Q: A lone phenylalanine sits amid the helical site on FliJ, a flagellar protein from Bacillaceae. What is designed against it?

A: An 83-residue minibinder that meets the target with its first and third helices. All structures and binding effects here are computed predictions, not laboratory measurements.

Q: These are the sequences, beginning with the target: MAFHYSLQKVMEHKDREKSEAEKQYSDAIDQFETVATKLYETLKQKEDLQQRQVDQIGKGLPIAEIQHHEKLLTYLQKEIDSLQWQTQRARKMMTDKERLLVSKSIDVKKYERMKDIKYEEYKEQEKQEETKFLDEISVQQFVRR

And the starting binder: SLIEELMPLLILLARLRVRVVRVEIDRDDDDDDGEEEIEEIREEISDVKEEIKALIREIIDDNGGDNGDTRVALEQVMAFLDE

Modelled complex:
């Protein structure tokens, strides 16, 4: 095929930009799922600990056990506060990278559509050149007779 | 518990949004199969959003949502719904 697309290198550059945006989006998704899952696990750990402490109230807890539970609850609360912030930030990063990926995908589609239009124009020109050549051969054969 | 119900829905909603984006950016203009897939995913997103709204109503009806840990999960879900 002798088709030449003059913007092929620009389209290839846009493809690379889309691939990088895809990677950034994938990384943001992974970060969100990681921090959201950890937040869920930490919330559940705190809930389980609070339920255990409630169950033990009727049994008379040793003072050292009460102090241990309070320290762990304090630690878990600090983790929850941090993970809440991290989850919010990761969600915002996902949105930002989604917008980037959509933008780069539009760029690629634009150059791909332009290439398709040029290829159809090339095919029509090839068809016209073939018809012209065949007509010329027919005229030459007629004149020789 | 409400934490056990809300947080998995948050993660599911995020995954469905990612699926919509990925199908949309790869879809050709005349791809009927891609358009049908997007509509199915958006319907699932709508179903998940309605389930979340029902859980939020339940929280409000029960106690006004004064549990701090339930509030953390709810805030994450509500922020996603506002996008």

Binder M7, on helix 1, lies against target L39 and Y40. What does M7->Q do?

A: The variant is predicted to bind far more weakly and has no reliable placement. A polar amide probably suits this hydrophobic patch poorly.

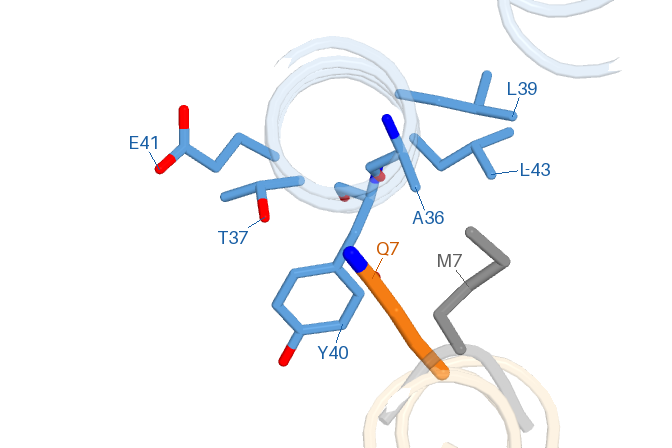
M7->Q near target L39 and Y40, overlaid on the earlier pose, with the old side chain gray, the new one orange and target residues blue. Here and below, any dashes link polar atoms that lie close in one sampled model; only those that persist from model to model count as bonds in the text.

Q: Binder I3 touches target L43. How does I3->Y fare?

A: The modelled interface deteriorates sharply, leaving the binder's position uncertain. Tyrosine may be too bulky for the space isoleucine fills.

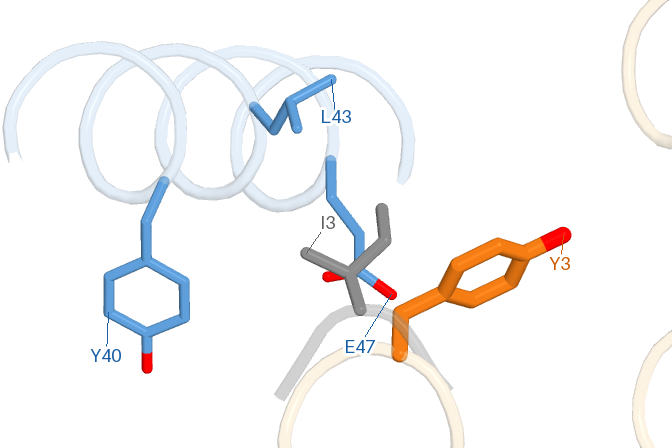
I3->Y near target Y40, L43 and E47, overlaid on the earlier pose.

Q: On helix 3, binder V72 nestles among target L39, L43, I80 and Q84. What about V72->H?

A: It ranks worse. Histidine only grazes target Q84, and binder M7 loses target L39. A larger, polar ring seems ill suited to this mostly aliphatic hollow.

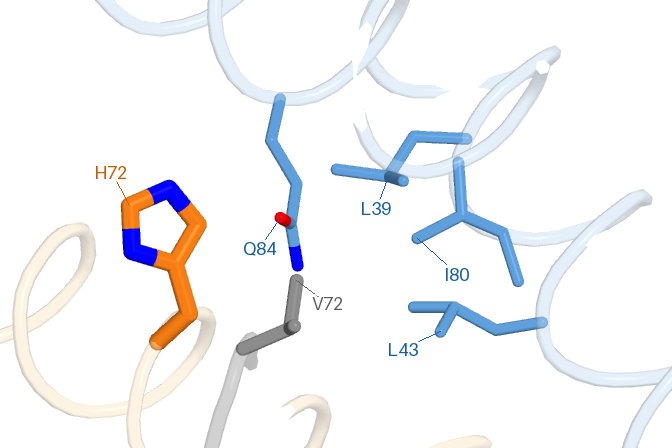
V72->H with target L39, L43, I80 and Q84.

Q: Binder F80 rests against that phenylalanine, target F32, and against R91. And F80->H?

A: This is expected to be a much weaker binder, with no dependable pose. Histidine keeps a ring but offers less hydrophobic surface, which the spot probably needs.

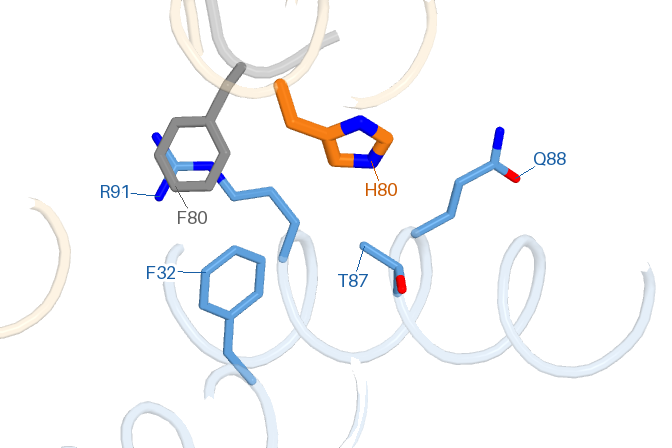
F80->H with target F32, T87, Q88 and R91.

Q: Binder I59, on helix 2, has no lasting contact with the target. What follows from I59->A?

A: The modelled interaction gets stronger, and this becomes the running best. Alanine makes no steady contact either. Binder E4 gains target Y40 and binder I11 gains target A36, while binder S1 loses its hydrogen bond to target E47. The helices may settle differently, but the contacts don't establish why.

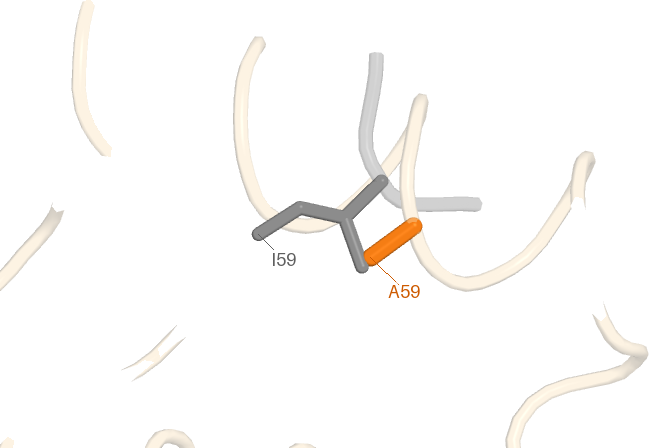
I59->A, with no target residue close enough to draw.

Q: In this background, binder M7 touches target A36, L39 and Y40. What does M7->Q do here?

A: Again it ranks far worse. Glutamine retains only target Y40, suggesting that methionine's nonpolar chain is what ties the patch together.

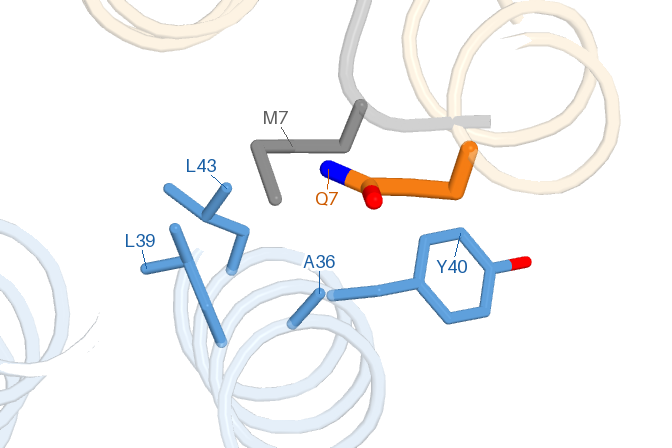
M7->Q with target A36, L39, Y40 and L43.

Q: Binder V21 sits against target Y25 and E98. How about V21->T?

A: Binding is predicted to be weaker. Threonine keeps both neighbours and adds a hydrogen bond to target E98, but the backbone at binder I25 and R27 loses its hydrogen bonds to target K109. The new bond may not repay those losses and the cost of partly burying a hydroxyl.

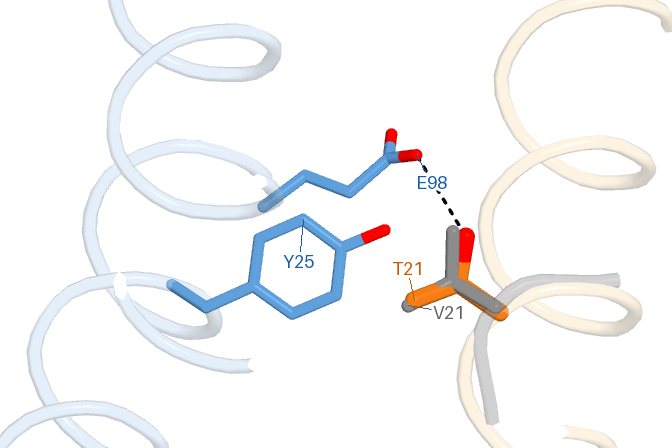
V21->T with target Y25 and E98.

Q: Binder V18 contacts target Y25 and I29. What happens with V18->D?

A: The ranking is essentially unchanged, so the running best stays. Aspartate keeps both contacts, and helix 1 picks up others, including binder A14 with target M94. Perhaps the position is exposed enough to tolerate a charge.

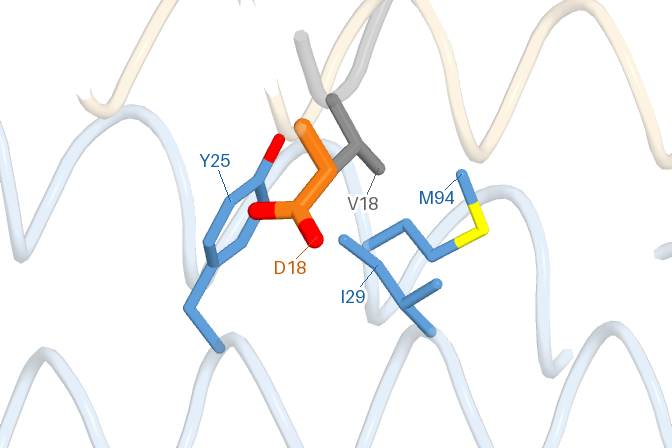
V18->D with target Y25, I29 and M94.

Q: Binder I25 leans on target L101 and S105, and its backbone hydrogen-bonds to target K109. What of I25->D?

A: The modelled interaction gets much weaker, and no clear pose emerges. A carboxylate is probably a poor replacement for the hydrophobic contact with target L101.

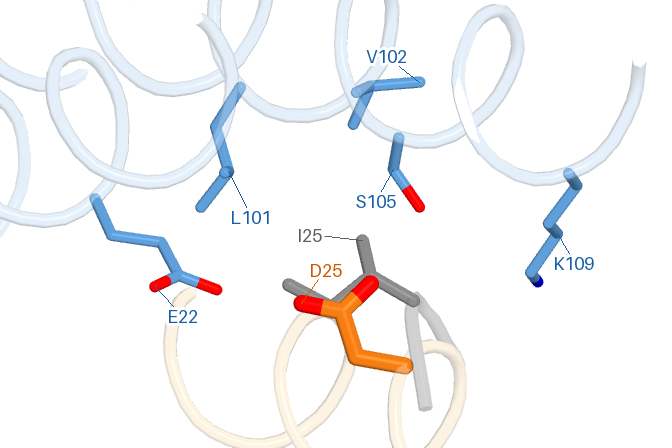
I25->D near target L101, S105 and K109, overlaid on the earlier pose.

Q: Binder I11 covers target A36. How does I11->Q turn out?

A: It is expected to be a far weaker binder, and its placement is unresolved. Alanine's methyl group offers an amide no hydrogen bond, so polarity is the likely problem.

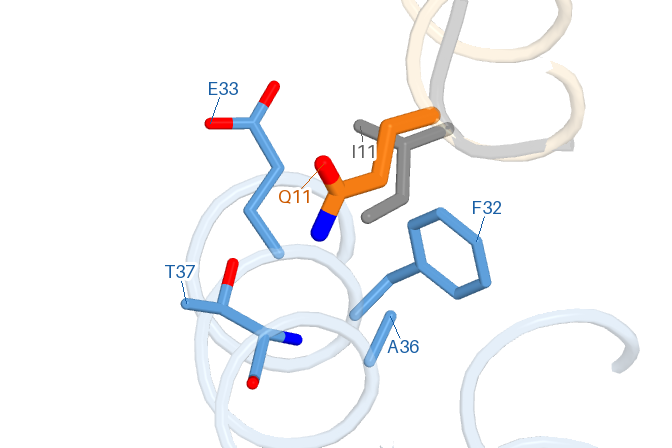
I11->Q near target F32, E33 and A36, overlaid on the earlier pose.

Q: Binder R17 forms a salt bridge with target E98. And R17->E?

A: The modelled interface deteriorates badly, with no trustworthy arrangement. Reversing the charge presumably turns attraction to target E98 into repulsion.

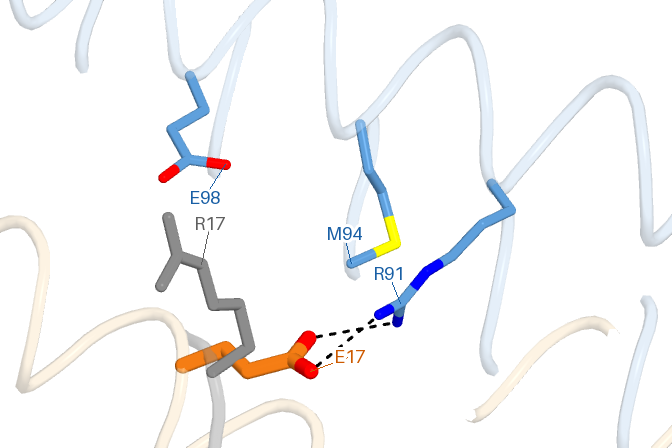
R17->E with target R91, M94 and E98.

Q: Binder R22 hydrogen-bonds to target S26. What does R22->V bring?

A: It ranks far worse. The binder moves, putting valine against target L101, while binder I3 loses target L43 and binder E4 loses target K44. Arginine's long polar reach may help hold the helix in register.

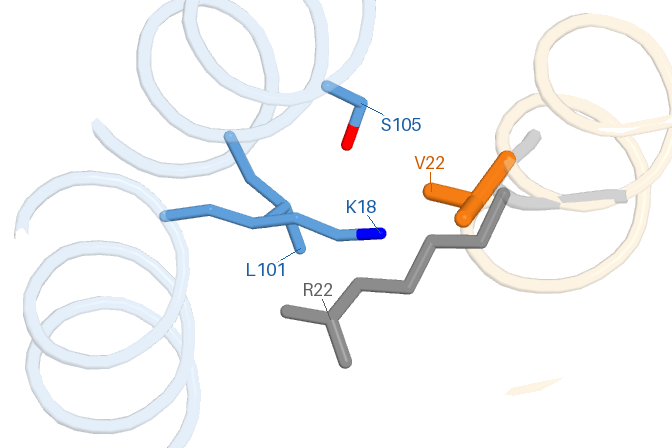
R22->V with target K18, L101 and S105, the old binder overlaid on the new pose.

Q: Back at binder I25, beside target L101, S105 and K109, what about I25->F?

A: This variant is predicted to bind much more weakly, and its position is in doubt. Together with the aspartate result, that suggests the spot needs both nonpolar character and a compact shape.

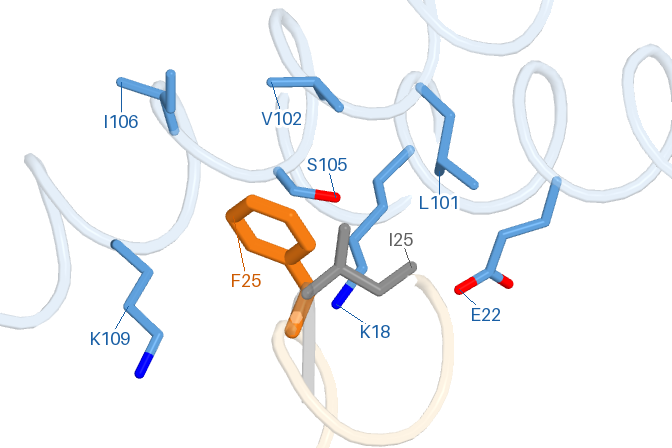
I25->F with target residues including L101, S105 and K109.

Q: Binder E4 touches target Y40, forms a salt bridge with target K44 and lies near the like-charged target E47. How does E4->L fare?

A: It is predicted to bind more tightly and becomes the running best. Leucine lies against target Y40, L43, K44 and E47. Broader nonpolar contact and relief from repulsion probably outweigh the lost salt bridge.

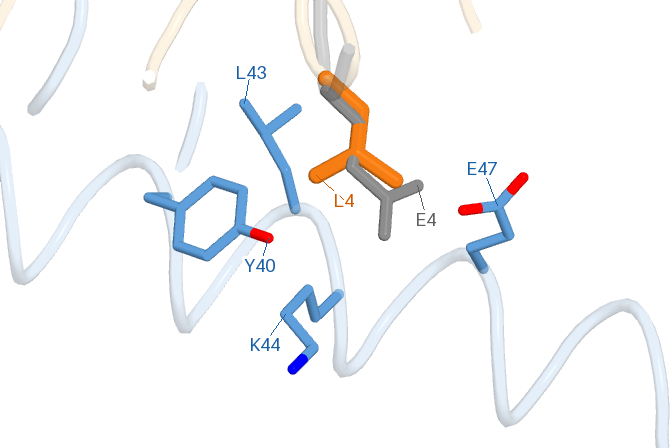
E4->L with target Y40, L43, K44 and E47.

Q: Binder I11 still covers target A36. What does I11->M do?

A: The modelled interaction holds about level, and the mutation is not kept. Methionine also reaches target A36. Compared with glutamine, this suggests that staying nonpolar matters more than exact shape.

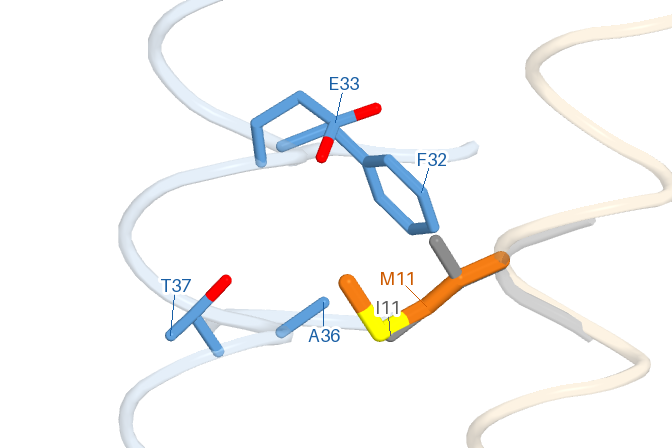
I11->M with target F32, E33, A36 and T37.

Q: And R22->L, at the binder arginine that hydrogen-bonds to target S26?

A: The modelled interface deteriorates greatly. The binder again slides, leucine meets target L101, and binder I3 and L4 both leave target L43. Neither valine nor leucine can hydrogen-bond through its side chain, and both may draw the helix toward a competing hydrophobic spot.

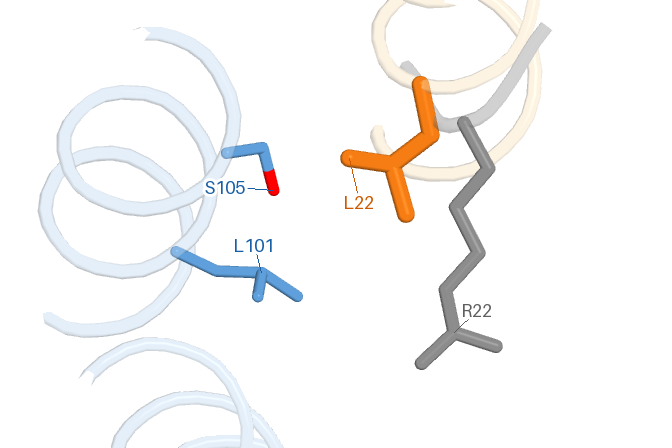
R22->L with target L101 and S105, the old binder overlaid on the new pose.

Q: Binder Q76 starts out hydrogen-bonded to target Q84 but has no persistent contact in the running best. What about Q76->M?

A: This is expected to be a stronger binder and takes over as the running best. Methionine lies along target Q84, T87 and Q88, while binder A79 gains target Q88 and binder F80 gains target T87. It probably seats helix 3 by covering the carbon-rich parts of these polar residues.

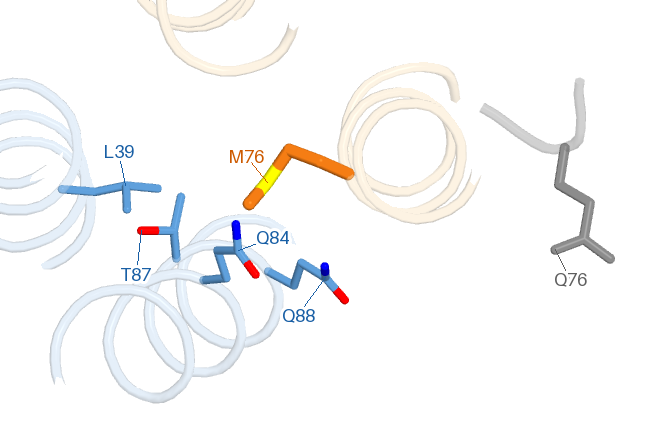
Q76->M with target L39, Q84, T87 and Q88, the old binder overlaid on the new pose.

Q: Binder E75 just brushes target Q88. What happens with E75->I?

A: It ranks about the same and is not carried forward. Isoleucine also only skims target Q88, so the position is probably too peripheral to matter much.

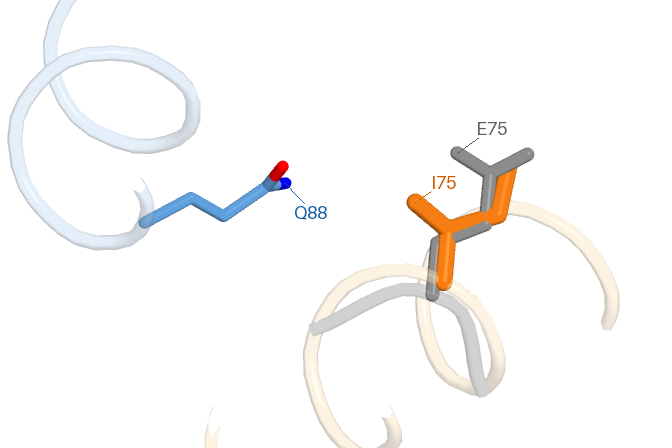
E75->I with target Q88.

Q: Which design is best overall?

A: The one carrying I59->A + E4->L + Q76->M. It ranks far better than the start, and its interface is predicted with confidence. Its sequence is: SLILELMPLLILLARLRVRVVRVEIDRDDDDDDGEEEIEEIREEISDVKEEIKALIREAIDDNGGDNGDTRVALEMVMAFLDE

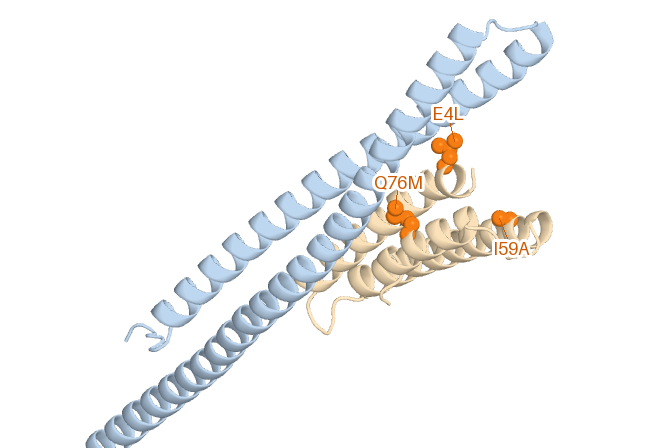
The final complex, with the target pale blue, the binder pale orange and the side chains that differ from the start as orange spheres.

Q: What does this target want from a binder?

A: The predictions favor a nonpolar stripe along helix 1: binder I3, L4 and M7 around target L39, Y40 and L43, isoleucine or methionine at binder position 11 over target A36, binder V21 by target Y25, and compact binder I25 on target L101. They also favor keeping binder R17 paired with target E98 and binder R22 with target S26.

On helix 3, they favor binder F80 against target F32, methionine at binder position 76 along target Q84, T87 and Q88, and valine over histidine at binder position 72. Away from the interface, alanine is preferred to isoleucine at binder position 59, while binder positions 18 and 75 tolerate the changes tried.

The things to avoid are polar groups at the hydrophobic contacts, large rings at binder positions 3 and 25, a negative charge facing target E98, and aliphatic replacements for binder R22.